User: A methionine in my target, a DUF2730 family protein from Nitratireductor, lies against a tyrosine and a leucine of an 83-residue minibinder.

The target sequence: MDLQPIVPWLSAAALIISLGTSVSTLLTSGAKQNAKKIADLDESSKGLESRVQELETEMRHMPDKDAVHRLELTLKDMSAEIMKIGTSADQSARTTARVEAYLLEQKKSRA

The starting binder: DDDSGDDTVDRLIKAKHKGQIKVLKPLLAILEKYEAKLKVDIKILKKLGKAGAKVKKVAEKTAKQNKKAQKGIKKFIKELKAS

Predicted starting complex, target first:
Amino acid sequence: MDLQPIVPWLSAAALIISLGTSVSTLLTSGAKQNAKKIADLDESSKGLESRVQELETEMRHMPDKDAVHRLELTLKDMSAEIMKIGTSADQSARTTARVEAYLLEQKKSRA
Amino acid sequence: DDDSGDDTVDRLIKAKHKGQIKVLKPLLAILEKYEAKLKVDIKILKKLGKAGAKVKKVAEKTAKQNKKAQKGIKKFIKELKAS
Repeated sequence: MDLQPIVPWLSAAALIISLGTSVSTLLTSGAKQNAKKIADLDESSKGLESRVQELETEMRHMPDKDAVHRLELTLKDMSAEIMKIGTSADQSARTTARVEAYLLEQKKSRA
Repeated sequence: DDDSGDDTVDRLIKAKHKGQIKVLKPLLAILEKYEAKLKVDIKILKKLGKAGAKVKKVAEKTAKQNKKAQKGIKKFIKELKAS
């Protein structure tokens, strides 16, 4: 049994899963716990928005290969944020459907 | 005829839906801001021709992901409001 080659993969996967779990927790948790997490996410998105705006202004006036590359990196960060948001919302919708189906089944069985 | 249990379940479901909508709306707003930036980026990169072509493809793929995520969130909010 050789687990050593997969240990770095498990660490990377755990980081990605942890970020996805944080957004998923937002969608399943109570409002008080979510206020700080929503503020943190809003701050992160404002940071990305500002980086993109700065690069857009730079590229309109003096485009160069470094500015184009920095925009590429920023767009990849934005793509990761979008995927996290979309995946977590989809997972929350599926969980909600399961919980409501269970509760509706309980209502019918009490009749 | 006991409807006190039904009222409690209905209140719990409605409270959960309210909490989910309060999270989903800010997430949708973030995606809408990203969409606006992506449209500007695609226009700028198109003007650069070959120099921007690779990054323009990244921006276009990101915009497609963004539309898919927005559609999913809008559908979910609509479902939560209908119940």

Expert: That is target Met78, midway along a mostly helical site contacted by both binder helices. All structures and outcomes here are computed predictions, not measurements. Each design makes substitutions in the baseline, the best binder so far, and is compared with it.

User: What do p.Lys22Leu and p.Asn66Leu do?

Expert: The design ranks far worse. In the baseline, binder Lys22 grazes target Ile38 and binder Asn66 rests against target Ile82. Leucine might seem a natural partner for isoleucine, but the variant cannot be placed reliably, so its contacts are unknown.

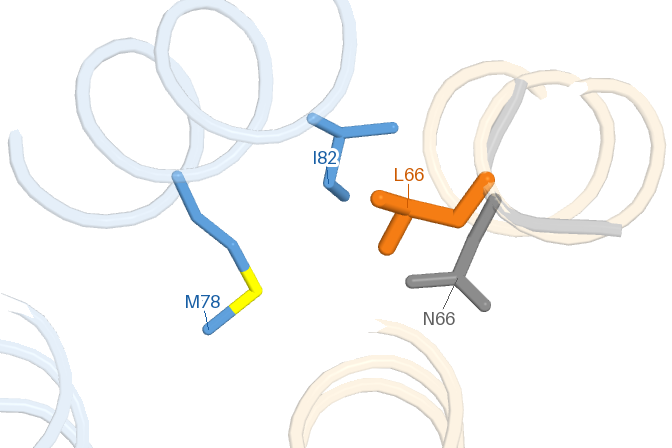
Binder p.Asn66Leu overlaid near target Met78 and Ile82, with the old side chain gray, the new orange and target residues blue. The close-ups each come from a single predicted structure, whose polar contacts are dashed; only those that persist from model to model count as bonds in the text.

User: And p.Val40Ala, p.Leu48Gln and p.Phe76Leu?

Expert: Far worse, with no dependable pose. The original residues meet target Glu56, Pro63 and the Ser92/Ala93 pair, respectively. Each substitution removes nonpolar surface, which may loosen the packing.

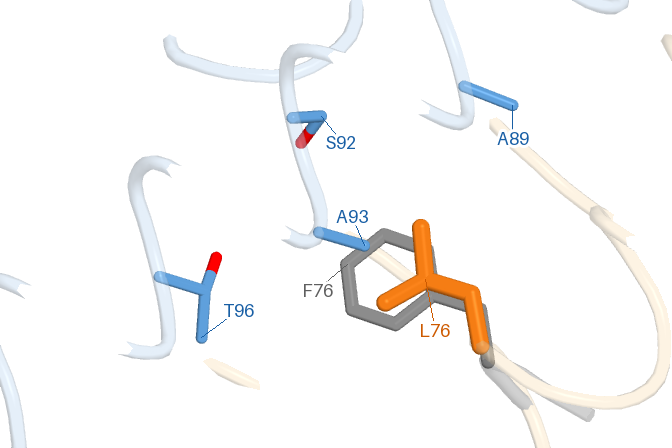
Binder p.Phe76Leu overlaid near target Ser92 and Ala93.

User: How about p.Leu38Phe with p.Asp41Glu?

Expert: This pair ranks far worse. Binder Leu38 touches target Met78, while phenylalanine also reaches target Leu75 and Ile82. Binder Glu41 keeps a negative charge beside target Glu56 and loses aspartate's contact with target Leu71. Crowding or repulsion may outweigh the added packing.

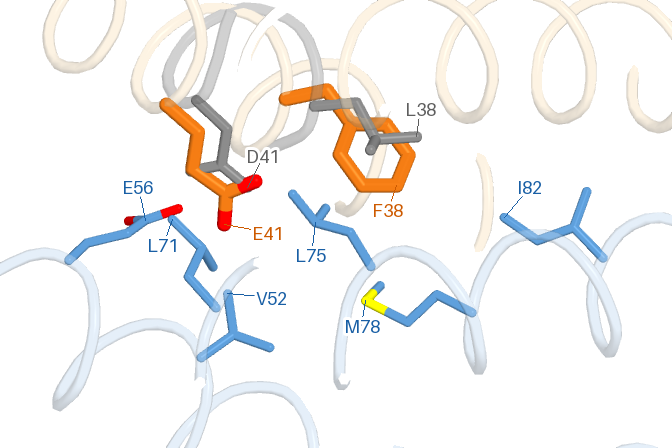
Binder p.Leu38Phe and p.Asp41Glu with target Glu56, Leu75 and Met78.

User: What about p.Asp6Asn, p.Ile13Thr and p.His17Phe?

Expert: They rank worse. Binder Phe17 lies against target Thr96 but cannot make histidine's hydrogen bond to target Glu100. Binder position 13 also loses that glutamate while keeping target Leu103, and position 6 now only brushes target Lys107. Leaving the glutamate without these partners plausibly contributes.

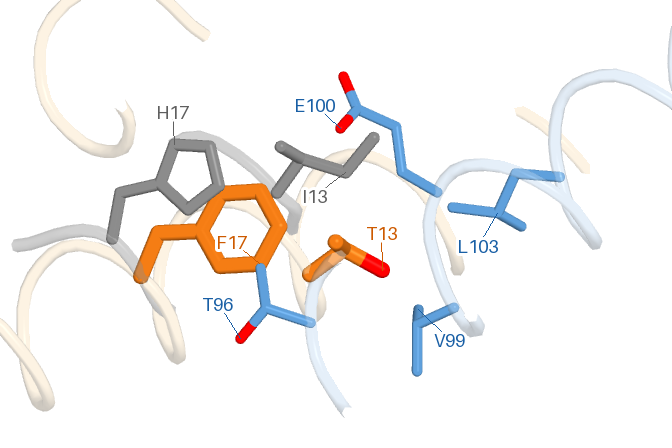
Binder p.Ile13Thr and p.His17Phe with target Thr96, Glu100 and Leu103.

User: And p.Asp10Asn, p.Tyr34Leu and p.Leu45Tyr?

Expert: The result is far worse, and its placement uncertain. Binder Asp10 gives up the charge behind its salt bridge to target Lys107, and binder Leu45, against target Leu71, grows bulkier. Binder position 34 loses a ring nestled among target Ser45, Met78, Glu81 and Ile82. Any of these could matter.

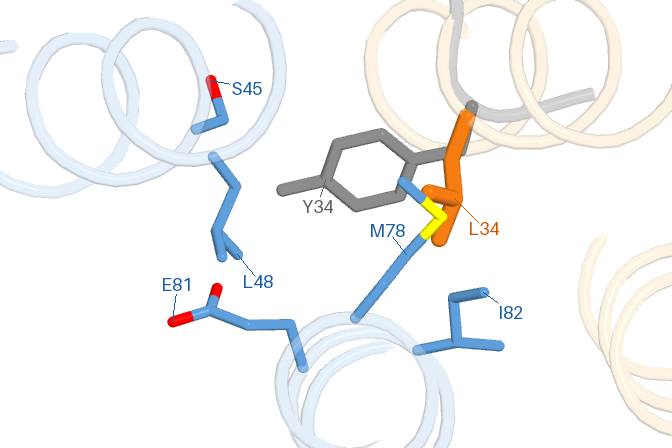
Binder p.Tyr34Leu overlaid near target Ser45, Met78 and Ile82.

User: What happens with p.Tyr34Lys, p.Leu38Lys and p.Phe76Met?

Expert: That design ranks far worse and has no trustworthy pose. Both lysines replace residues covering target Met78, where burying charge is probably costly. The binder also loses its ring beside target Ala93.

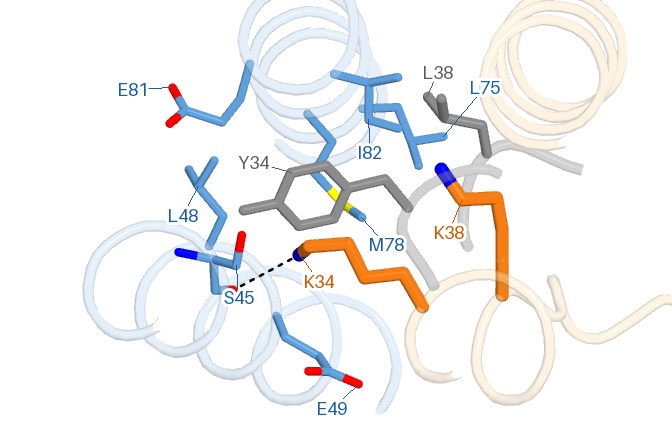
Binder p.Tyr34Lys and p.Leu38Lys with target Met78 and Ile82.

User: How do p.Leu27Phe, p.Tyr34Arg and p.Lys54Gln fare?

Expert: Far worse, with the new contacts unresolved. Binder Leu27 originally fits against target Leu41 and Ile85, and binder Lys54 pairs with target Glu72. Added bulk, a forfeited salt bridge or arginine's charge near target Met78 could each be responsible.

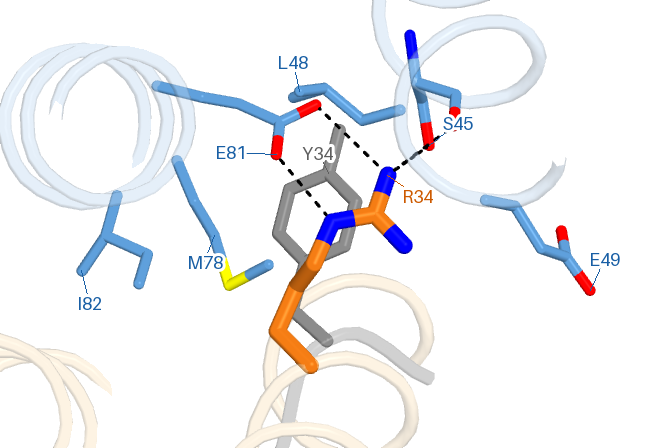
Binder p.Tyr34Arg with target Met78, Glu81 and Ile82.

User: And p.Gln20Leu, p.Ile30Ser and p.Val55Met?

Expert: These rank far worse. In the baseline, binder Gln20 hydrogen-bonds to target Ser92 and Thr96, binder Ile30 meets target Leu41 and Ser45, and binder Val55 meets target Val68 and Glu72. Serine may be too small or methionine too long, but no reliable pose shows it.

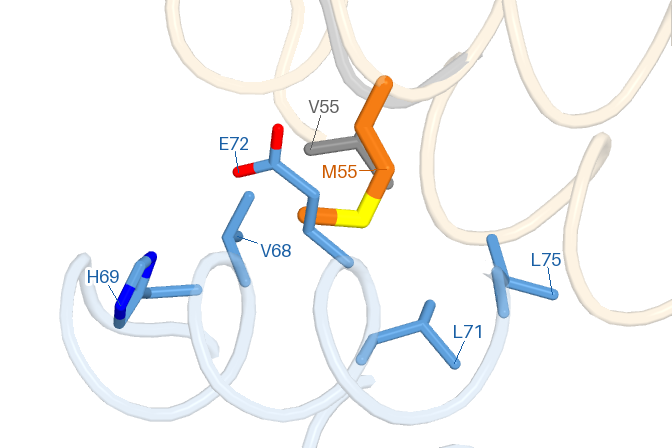
Binder p.Val55Met overlaid near target Val68 and Glu72.

User: What about p.Leu45Tyr with p.Ala69Leu?

Expert: It ranks far worse, without a settled arrangement. Binder Leu45 sits against target Leu71, while binder Ala69 skims target Ile82 and Gly86. Both side chains grow, perhaps beyond the room between the helices.

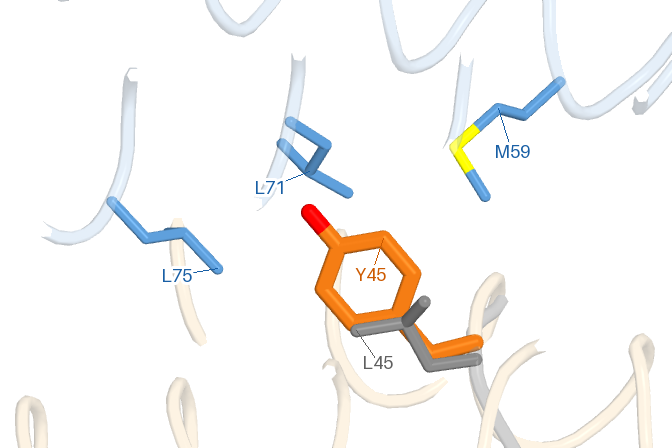
Binder p.Leu45Tyr overlaid near target Met59, Leu71 and Leu75.

User: And p.Asp6Phe, p.Val40Ile and p.Leu45Gln?

Expert: Again far worse, with no credible placement. The replaced residues touch target Lys107, Glu56 and Leu71, respectively. Glutamine, like tyrosine, brings a polar group to binder position 45, whose partner may prefer plain hydrocarbon.

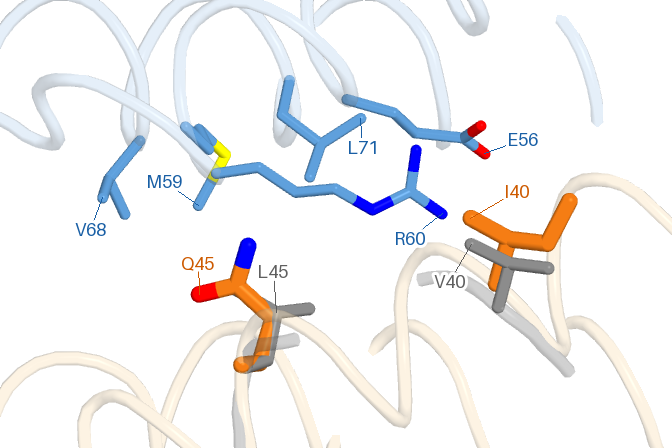
Binder p.Val40Ile and p.Leu45Gln overlaid near target Glu56 and Leu71.

User: What comes of p.Val55His and p.Thr62Gln?

Expert: The design ranks far worse, its pose undetermined. Compact binder residues give way to larger polar ones, at position 55 against target Val68 and Glu72 and at position 62 against target Ser79. Space may be tight there.

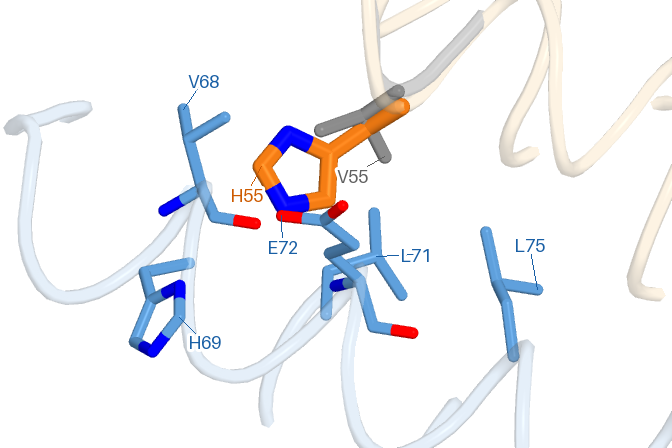
Binder p.Val55His overlaid near target Val68 and Glu72.

User: How about p.Val9Glu, p.Tyr34Glu and p.Ala59Phe?

Expert: Far worse, and the complex is too uncertain to read. Acids replace residues lying against target Leu103 and Met78, and binder Glu34 could also repel target Glu81. Phenylalanine adds bulk where alanine just reaches target Leu75.

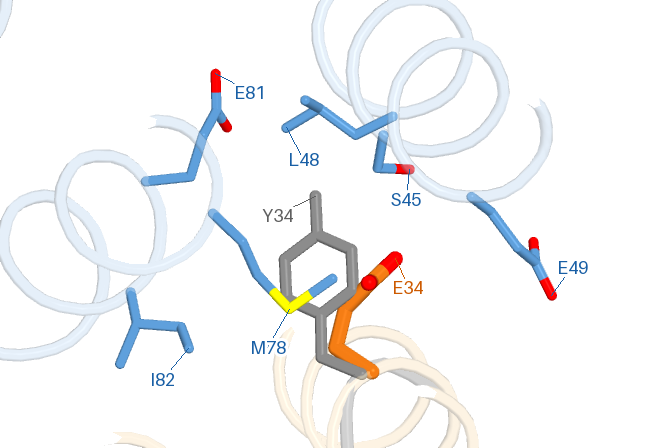
Binder p.Tyr34Glu overlaid near target Met78 and Glu81.

User: And p.Ile30Tyr with p.Lys37Ala?

Expert: Together they rank far worse, with no firm pose. Binder Lys37 runs along target Glu49 and Val52, hydrogen-bonds to target Gln53 and forms a salt bridge with target Glu56. Alanine offers neither that reach nor the charge, and tyrosine may crowd the spot beside target Leu41.

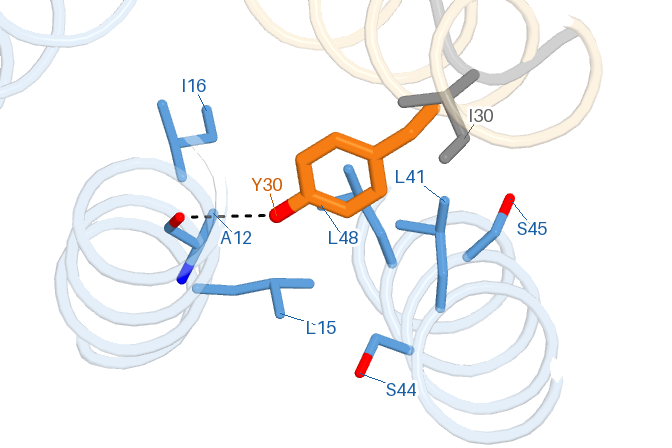
Binder p.Ile30Tyr with target Leu41 and Ser45.

User: What do p.Gln20Ala and p.Ile44Leu do?

Expert: This design ranks better and becomes the baseline. Binder Ala20 gives up the hydrogen bonds to target Ser92 and Thr96, while binder Leu44 keeps target Glu56 but loses target Met59 and Arg60. Those losses do not explain the gain. New packing elsewhere might: binder Val9, Leu12 and Ile13 pick up target Lys107, Leu103 and Leu104, respectively.

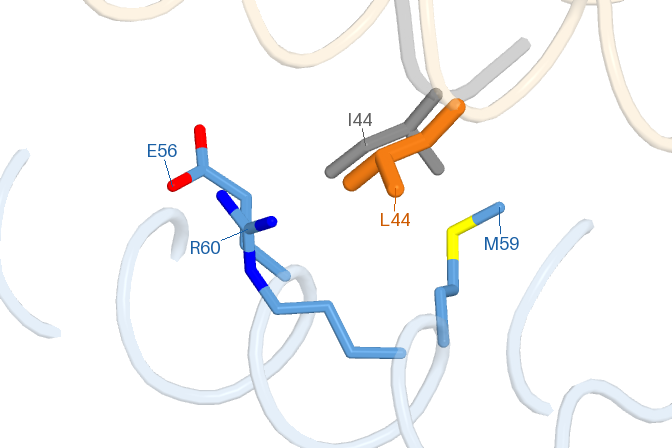
Binder p.Ile44Leu with target Glu56, Met59 and Arg60.

User: And p.Lys16Ala, p.Pro26Val and p.Tyr34Phe?

Expert: They rank better, and all carry forward. Binder Phe34 keeps tyrosine's partners, target Ser45, Leu48, Met78, Glu81 and Ile82, so the hydroxyl appears dispensable. Binder Ala16 largely withdraws from target Thr95, Thr96 and Val99, and binder Val26 touches target Ile38 more lightly. Removing proline may steady the first helix, though no substitution can be credited alone.

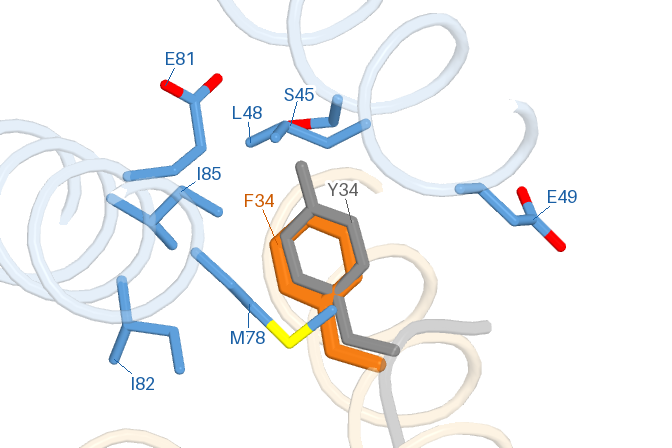
Binder p.Tyr34Phe with target Leu48, Met78 and Ile82.

User: What about p.Leu48Ile, p.Ala51Arg and p.Lys68Ala?

Expert: The combination ranks better, making it the new baseline. Binder Ile48 stays against target Pro63. Where alanine merely grazes target Val68, binder Arg51 hydrogen-bonds to that proline's backbone, possibly securing the target loop. Binder position 68 has no persistent contact before or after, and the individual effects remain unseparated.

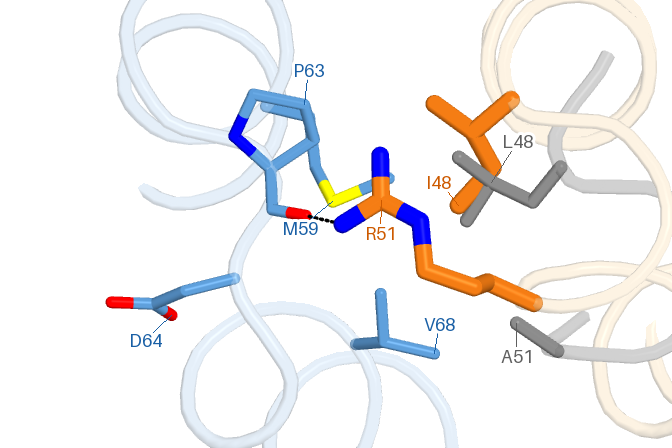
Binder p.Leu48Ile and p.Ala51Arg with target Pro63 and Val68.

User: How do p.Leu38Tyr and p.Val55Ile fare?

Expert: They rank far worse, leaving no reliable pose. Both enlarge binder residues already in contact, position 38 with target Met78 and position 55 with target Val68 and Glu72. Overfilling would fit the other larger replacements at these positions.

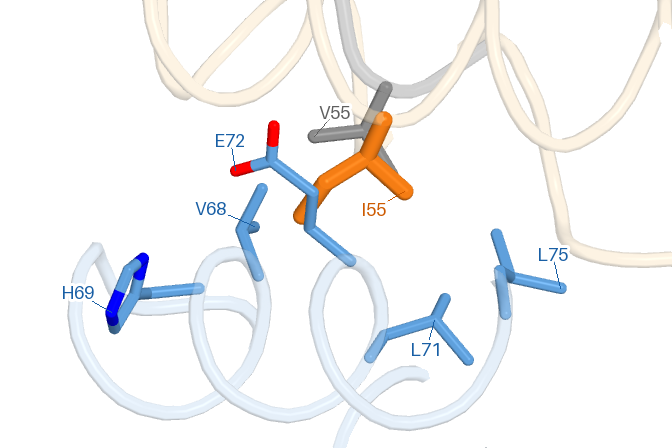
Binder p.Val55Ile overlaid near target Val68 and Glu72.

User: And p.Phe34Ile, p.Lys37Asp and p.Asn66Trp?

Expert: Far worse, with the placement in doubt. The binder loses its ring at target Met78, reverses the charge facing target Glu56 and puts a large side chain by target Ile82. Each is a plausible cost.

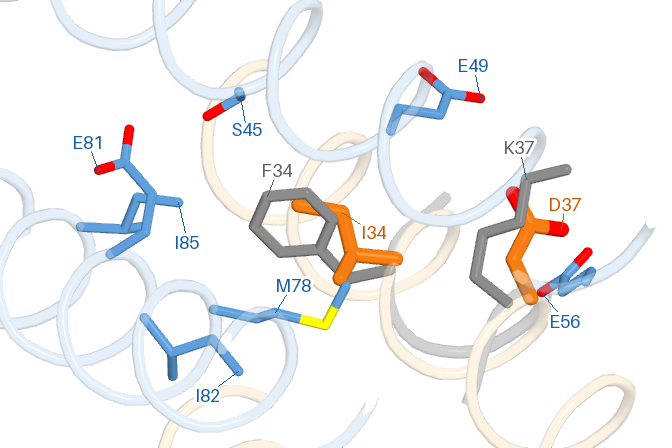
Binder p.Phe34Ile and p.Lys37Asp overlaid near target Glu56 and Met78.

User: What about p.Lys33Glu with p.Leu38Ile?

Expert: That design ranks worse. Binder Lys33 lies against target Glu49, so glutamate brings like charges together, and binder Lys37 also loses its salt bridge to target Glu56. Binder Ile38 still touches target Met78. Repulsion is a reasonable suspect, though isoleucine's branching may contribute.

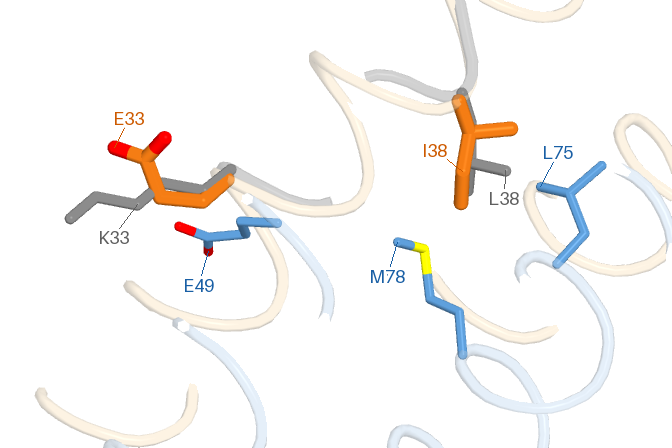
Binder p.Lys33Glu and p.Leu38Ile with target Glu49 and Met78.

User: Which design is best overall?

Expert: The one carrying p.Lys16Ala, p.Gln20Ala, p.Pro26Val, p.Tyr34Phe, p.Ile44Leu, p.Leu48Ile, p.Ala51Arg and p.Lys68Ala. It ranks far better than the start, and its interface is predicted with confidence.

Its sequence: DDDSGDDTVDRLIKAAHKGAIKVLKVLLAILEKFEAKLKVDIKLLKKIGKRGAKVKKVAEKTAKQNKAAQKGIKKFIKELKAS

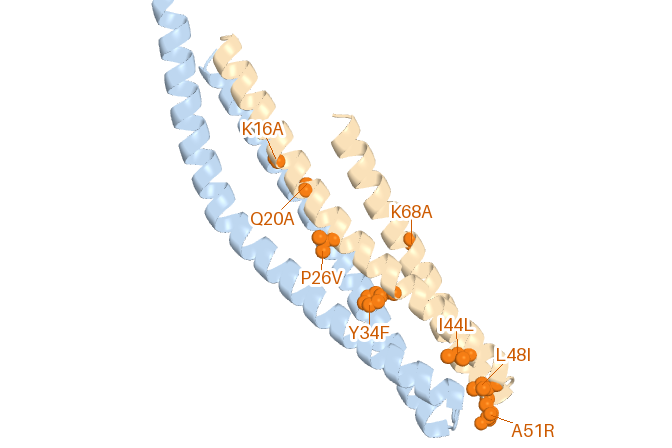
The whole final complex, target pale blue and binder pale orange, with substituted side chains as orange spheres.

User: So what does this target want from a binder?

Expert: The predictions favor a long nonpolar stripe with matched charges alongside, though every design combines substitutions, so single-position preferences are inferences. Centrally, they favor an aromatic ring at binder position 34 and leucine at 38, both against target Met78. Binder Leu27, Ile30 and Leu31 extend the stripe over target Ile85. Binder Leu45 and Val55 supply modest aliphatic side chains toward one end, while binder Val9, Leu12 and Ile13 gather around target Leu103 at the other.

The favored polar links join binder Lys37 to target Gln53 and Glu56, binder Asp10 to target Lys107, binder His17 to target Glu100, and binder Arg51 to the backbone of target Pro63. Alanine suffices at binder positions 16 and 20.

On the binder, the predictions argue against charged or nonaromatic residues at 34, extra bulk at 38, 45, 55 or 66, and acids at 33 or 37, which face the target's glutamates.